User: The target is a peptidase M41 domain-containing protein from Actinomycetes: MTDRIRACAEHEAGHAVVARALGYHVHTIHVGQDGSGYTAWDYSRAPHDHRAAITAAGDVAARTLGTTPYLDLACDDLARFEADHGLEALWSANRLAERLLTLHKTAVFRLASRLTEHRTLTFP

The starting nanobody, numbered sequentially along the chain, is: EVQLVESGGGLVRAGGSLRLSCAASLRTSSLRILLMGWFRQDPGKEREFVAAIRWSGGSTSYPDSVKGRFTISKDNARNAVYLQMNNLKPEDTAVYYCAVYVIRLDRLGATDYWGQGTQVTVSS

Predicted structure:
């Protein structure tokens, strides 16, 4: 489904752009045919507040772009956020991610377009 | 749109109890609550997380400063959340804000909404 693939691409681009903005290397971004996806980055090198902001960035990117349905990914991200960071970190993580995504909005759009076309991007 | 109405604040002596309530009014049928919570804020300081409850399943989260004294609960039928505050201390004095994290079922995005706040004052 094209709309679901684009929504997932925007979501994953959000993770990647915030990770890069905070200074972390992004290794692989993947968007599956079913709208699933992942962004692989140097998680273990990051302090807790950066990890939380990058994890929250998918939903925040979807909100700032606002172009496609996003129901399934938002539910999945909240469960993962709770497991990894606790619910207490959500609102501050959203604020940091939103600031960075506003600054780098063009990068999100460009990366989402590449992901929609290629499904998997790898960065040496 | 979401409107949040907090109530139950007031003046109480140290060691006392208060129960805060927050009702969410969802302006369209296309919104679903994922998470509700409470924050508090002293003038001139950043908002501090107090409690959160997941709308599905009911898992809760608290910072160490209130664990064991504060309990968050929900009423899904009323779209309401409650904060039972026991053994109150002067340090708990703050404006308490209700927050909700919602997803739109008809378009992309999850976002948060905030109440206007209710004052809690704990006298020594």
């Amino acid at each position: 489904m094209t709309d679901r693939i684009r929504a997932c691409a925007e979501h994953e681009a959000g993770h990647a752009v915030v990770a890069r903005a905070l200074g972390y290397h992004v290794h692989t971004i993947h968007v599956g045919q079913d709208g699933s996806g992942y962004t692989a980055w140097d998680y273990s090198r990051a302090p807790h507040d950066h990890r939380a902001a990058i994890t929250a960035a998918g939903d925040v990117a979807a909100r700032t772009l606002g172009t496609t349905p996003y129901l399934d990914l938002a539910c999945d991200d909240l469960a993962r956020f709770e497991a990894d960071h606790g619910l207490e970190a959500l609102w501050s993580a959203n604020r940091l991610a939103e600031r960075l995504l506003t600054l780098h909005k063009t990068a999100v759009f460009r990366l989402a377009s590449r992901l929609t076309e290629h499904r998997t991007l790898t960065f040496p | 749109e979401v409107q949040l109405v907090e109530s139950g604040g007031g003046l109480v002596r140290a060691g006392g109890s208060l129960r805060l309530s927050c009702a969410a009014s969802l302006r369209t049928s296309s919104l679903r609550i994922l998470l509700m919570g409470w924050f508090r804020q002293d003038p001139g300081k950043e908002r501090e997380f107090v409690a959160a409850i997941r709308w599905s399943g009911g898992s809760t989260s608290y910072p160490d400063s209130v664990k064991g004294r504060f309990t968050i609960s929900k009423d899904n039928a009323r779209n309401a959340v409650y904060l039972q505050m026991n053994n109150l201390k002067p340090e708990d004095t703050a404006v308490y804000y209700c927050a909700v994290y919602v997803i739109r079922l008809d378009r992309l995005g999850a976002t948060d909404y905030w109440g206007q706040g209710t004052q809690v004052t704990v006298s020594s």

All structures and outcomes here are computed predictions, not laboratory measurements.

What does the first step, L35V in CDR1, do?

Expert: The modelled interface improves. Valine keeps leucine's contacts with target L78, L87 and W91 and adds L90, so a compact side chain may suit this hydrophobic helical patch. CDR3 contacts also shift, which clouds the cause. This design becomes the parent.

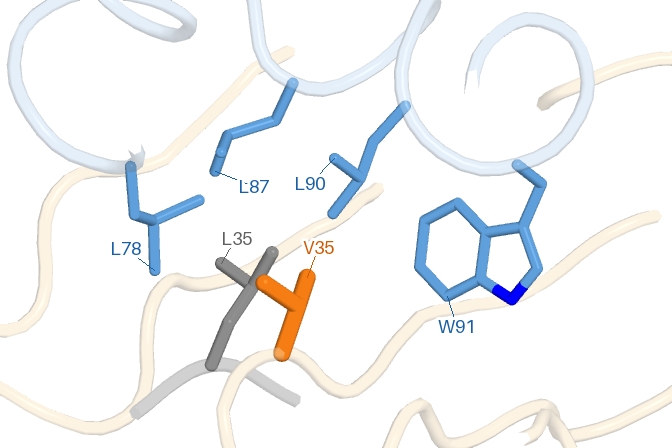
L35V beside target L78, L87, L90 and W91, with the old side chain gray, the new one orange and the target blue. Each close-up shows one of several predicted models, with close polar atoms joined by dashes; the description keeps to bonds found in a majority of the models.

User: What about A110I in CDR3?

Expert: It is predicted to be tolerated, with no clear gain, so the parent stays. Alanine rests against target R63, while isoleucine touches D59 and forms a backbone hydrogen bond to R63. Neighboring binder residues I103 and G109 lose their R63 contacts, possibly offsetting that.

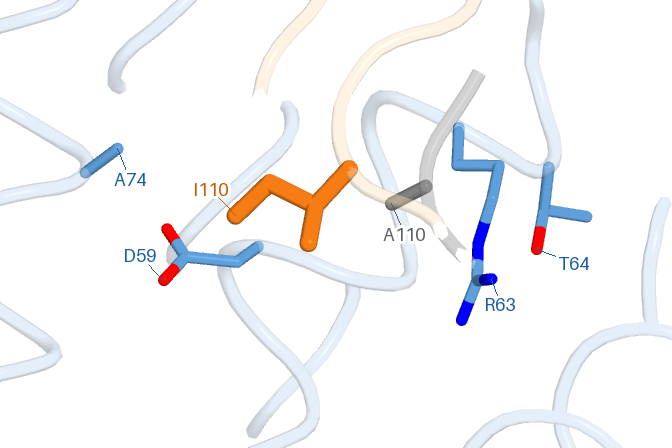
A110I with target D59, R63, T64 and A74.

User: And L34M/L108G/A110I together?

Expert: The combination ranks higher and becomes the parent. In CDR1, leucine 34 only grazes target L78, whereas methionine nestles against A74, C75 and L78. In CDR3, glycine 108 gives up leucine's contacts with target R63 and G66 and lies lightly along the T67–P69 loop. I110 again hydrogen-bonds to R63. A110I was neutral alone, which points toward the other changes, but this step cannot separate them.

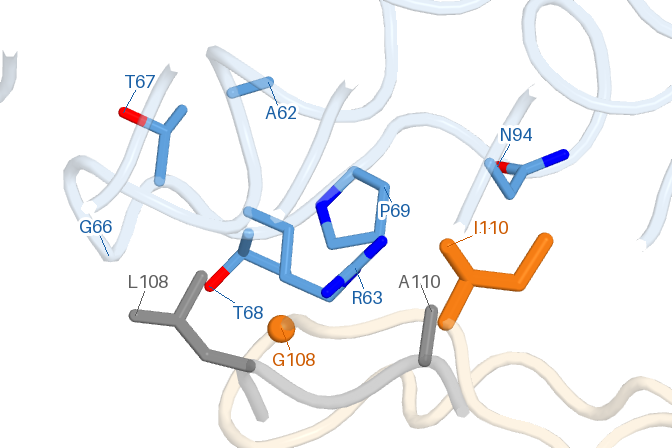
L108G and A110I with target A62, R63, G66, T67, T68, P69 and N94.

User: How does R54W in CDR2 fare?

Expert: It ranks far lower and is dropped. Arginine lies against target L78 and forms a salt bridge with E82. Tryptophan cannot supply that charge, but the binder's placement becomes too uncertain to describe new contacts.

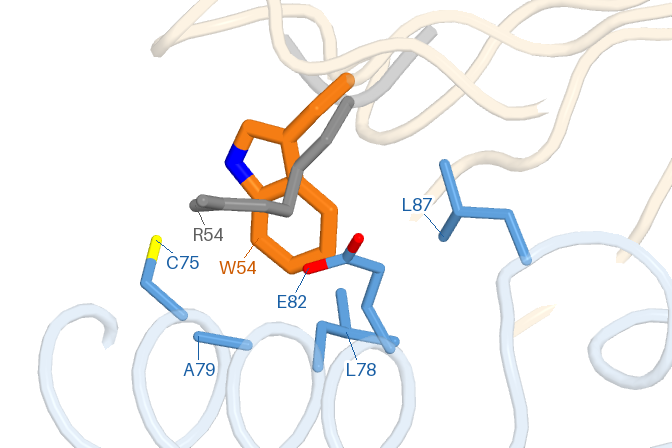
R54W with target C75, L78, A79, E82 and L87.

User: What happens with R32S in CDR1?

Expert: The ranking is essentially unchanged, and the parent stays. Arginine and serine both merely brush target L71, suggesting that this position contributes little.

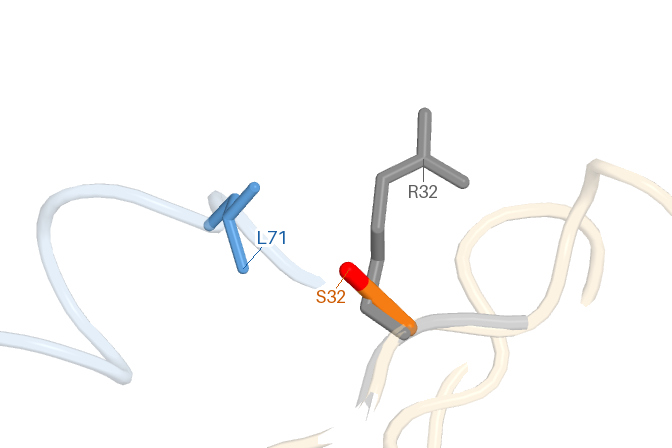
R32S beside target L71.

User: And R54F?

Expert: The modelled interaction gets much weaker, so R54 remains. Phenylalanine touches target L78 and L87 but loses the E82 salt bridge, and binder M34 slips off target A74. Hydrophobic contact apparently cannot replace the charge pair.

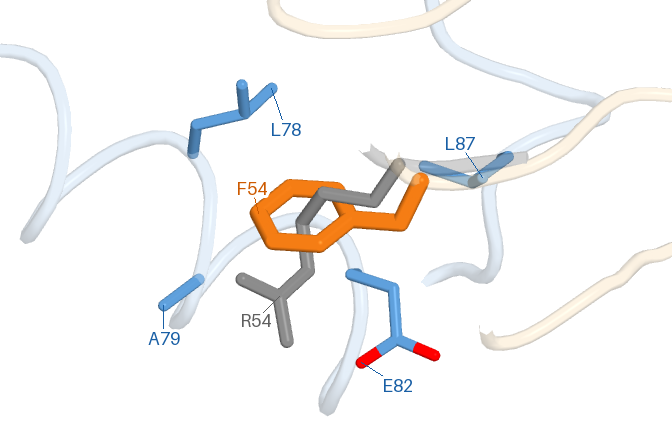
R54F with target L78, A79, E82 and L87.

User: What does Y101N in CDR3 do?

Expert: The modelled interface improves greatly, making this the new parent. Tyrosine contacts target L90, W91 and N94, while asparagine keeps only L90. Meanwhile, binder G108 gains a backbone-to-backbone hydrogen bond with target R63. Removing the bulky ring may let CDR3 settle more comfortably.

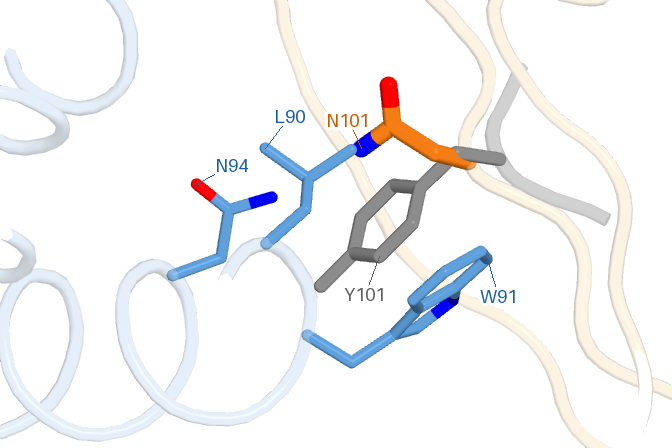
Y101N with target L90, W91 and N94.

User: How about L105Q, also in CDR3?

Expert: It is inferior by the score and is discarded. Both side chains touch target L71, but polar glutamine is probably a poorer partner for a leucine. The bond between binder G108 and target R63 also disappears.

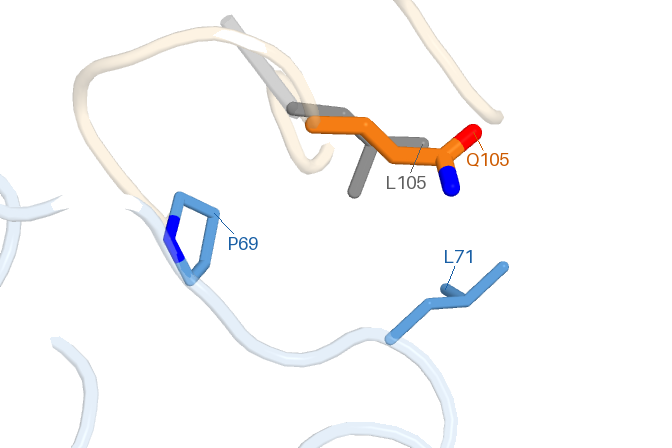
L105Q with target P69 and L71.

User: What comes of M34Y?

Expert: The modelled interface deteriorates sharply, so M34 stays. Tyrosine still touches target A74 and L78 and adds hydrogen bonds to D59 and the A74 backbone. However, the target C75 contact and binder G108's bond to R63 are lost. The rigid ring may fit less well than flexible methionine.

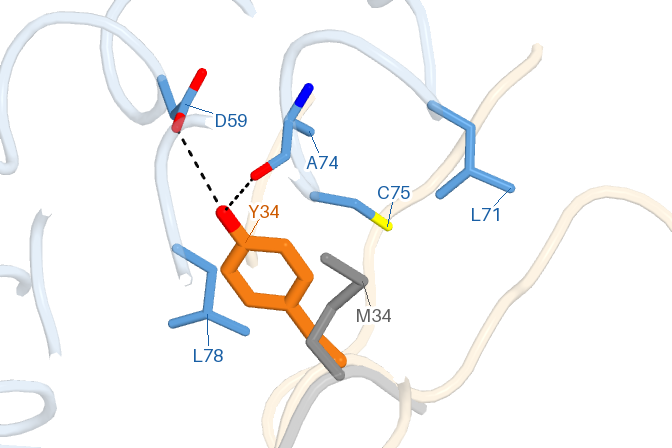
M34Y with target D59, L71, A74, C75 and L78.

User: And R54I?

Expert: This ranks lower and is set aside. Isoleucine touches target L78, E82 and L87 without a salt bridge, and binder S61 loses its hydrogen bond to target E88. The penalty is smaller than with the aromatics, but every replacement removes the positive charge, a likely shared cause.

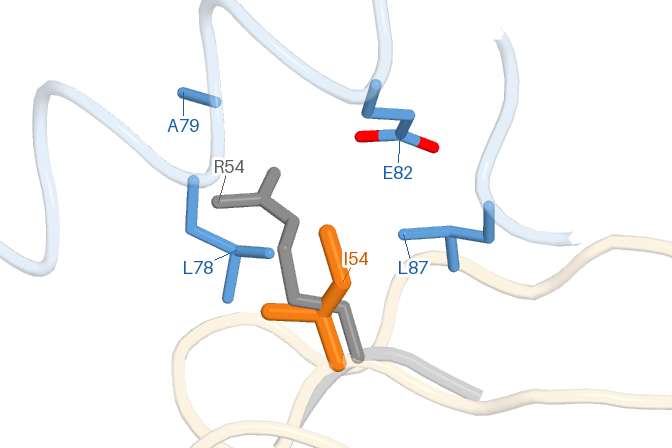
R54I with target L78, A79, E82 and L87.

User: What about A99V in CDR3?

Expert: It ranks level with the parent and is not kept. Valine, like alanine, sits against target W91. Binder N101 and D112 gain interactions with W91, and T111 hydrogen-bonds to target R63, yet these bring no clear predicted benefit.

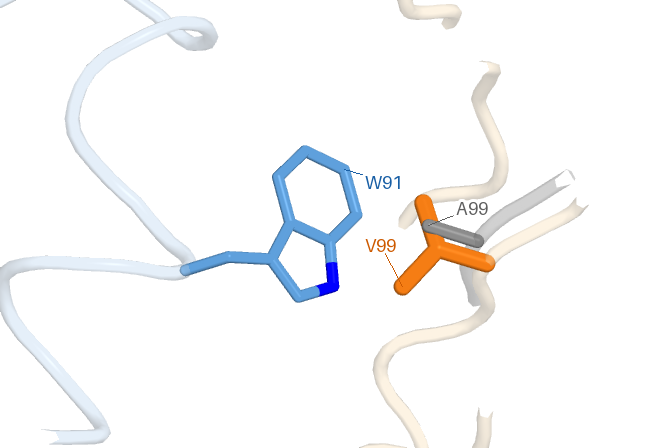
A99V beside target W91.

User: How does T111D in CDR3 turn out?

Expert: The change is predicted to be tolerated, no more, so the parent stands. Aspartate keeps threonine's contact with target R63 and adds a salt bridge. The cost of stripping water from the charges may cancel their attraction.

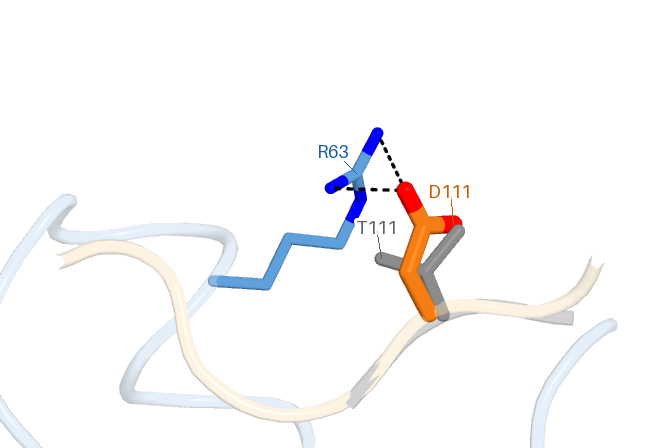
T111D beside target R63.

User: What does G108L do?

Expert: Restoring leucine is predicted to be severely damaging, so glycine stays. Glycine's backbone hydrogen-bonds to the backbones of target R63 and T67. Leucine trades those bonds for nonpolar contact with R63 and G66. This supports a role for L108G in the earlier combination, although the parent has since changed.

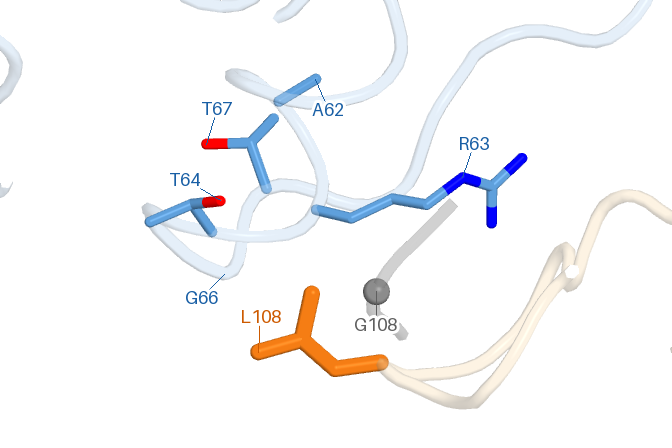
G108L with target A62, R63, T64, G66 and T67.

User: And T111Y?

Expert: It is far inferior by the score and is dropped. Threonine leans on target R63, whereas tyrosine finds no consistent partner. Hydrogen bonds from binder S61 to target E88 and from G108 to R63 also vanish. Since aspartate was tolerated, bulk is a plausible culprit.

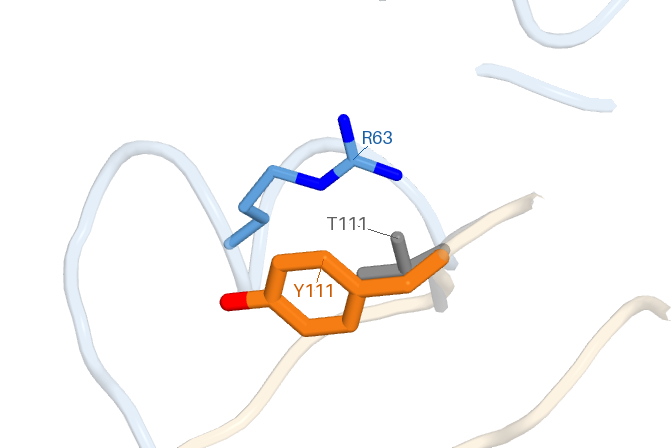
T111Y beside target R63.

User: What about G108Q?

Expert: The modelled interaction gets weaker, and the parent is retained. Glutamine preserves the backbone bond to target T67 but loses the one to R63. Both polar and nonpolar replacements rank lower, suggesting that glycine's small size or flexibility lets the backbones meet.

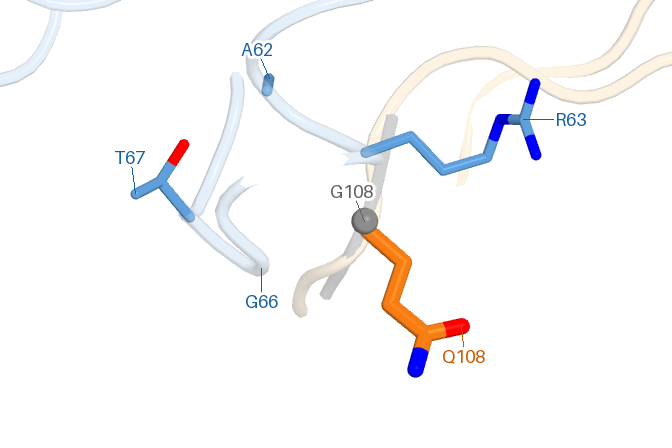
G108Q with target A62, R63, G66 and T67.

User: And M36Y/S61H/R107Q?

Expert: Together they rank much lower and are not carried forward. Position 36 in CDR1 only skims target W91 either way, and position 107 in CDR3 shifts its faint contact from target T67 to G66. In CDR2, histidine 61 swaps serine's hydrogen bond to target E88 for one to E82, keeping L87 and adding G86. Binder R54 loses target L78, and G108 loses R63. Histidine might disturb R54, but no single change can be blamed.

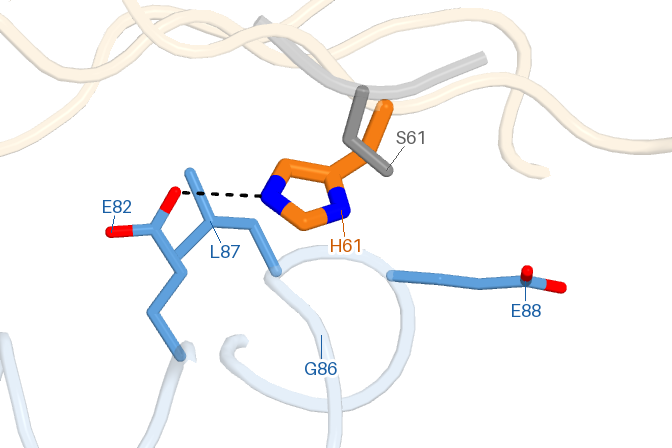
S61H with target E82, G86, L87 and E88.

User: Which design is best overall?

Expert: The design carrying L34M/L35V/Y101N/L108G/A110I ranks far above the start and has a confidently predicted interface: EVQLVESGGGLVRAGGSLRLSCAASLRTSSLRIMVMGWFRQDPGKEREFVAAIRWSGGSTSYPDSVKGRFTISKDNARNAVYLQMNNLKPEDTAVYYCAVNVIRLDRGGITDYWGQGTQVTVSS

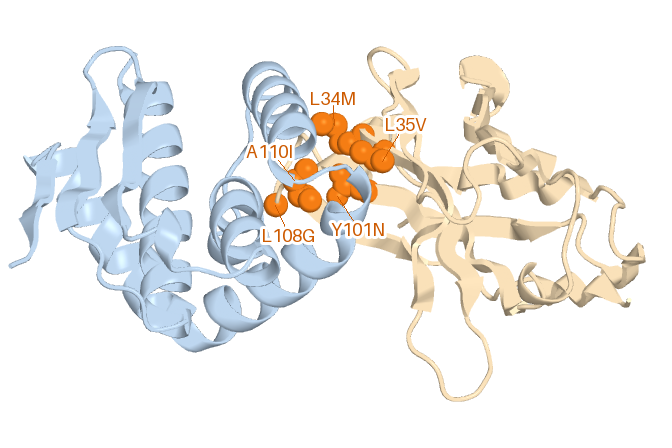
The final complex, with the target pale blue, the binder pale orange and side chains that differ from the start as orange spheres.

User: What does this target want from a binder?

Expert: The predictions favor well-fitted nonpolar side chains against its helices: methionine at binder position 34 for target A74, C75 and L78, valine at 35 for L78, L87, L90 and W91, and leucine at 105 for L71. Binder F39, A99, D112 and W114 also surround target W91, though only A99 was varied.

For polar contacts, they favor arginine at 54 paired with target E82, alongside binder S59 and S61 bonding to E82 and E88, although neither serine was tested alone. In CDR3, they favor asparagine over tyrosine at 101, and glycine at 108 to meet the backbone of target R63 and T67. Positions 32, 99 and 110 tolerate the changes tried, and 111 accepts threonine or aspartate.

The predictions argue against hydrophobic replacements for R54, tyrosine at 34, 101 or 111, glutamine at 105, and leucine or glutamine at 108. Extra hydrogen bonds or salt bridges do not reliably raise the ranking, while many lower-ranked designs lose the backbone bond between binder position 108 and target R63.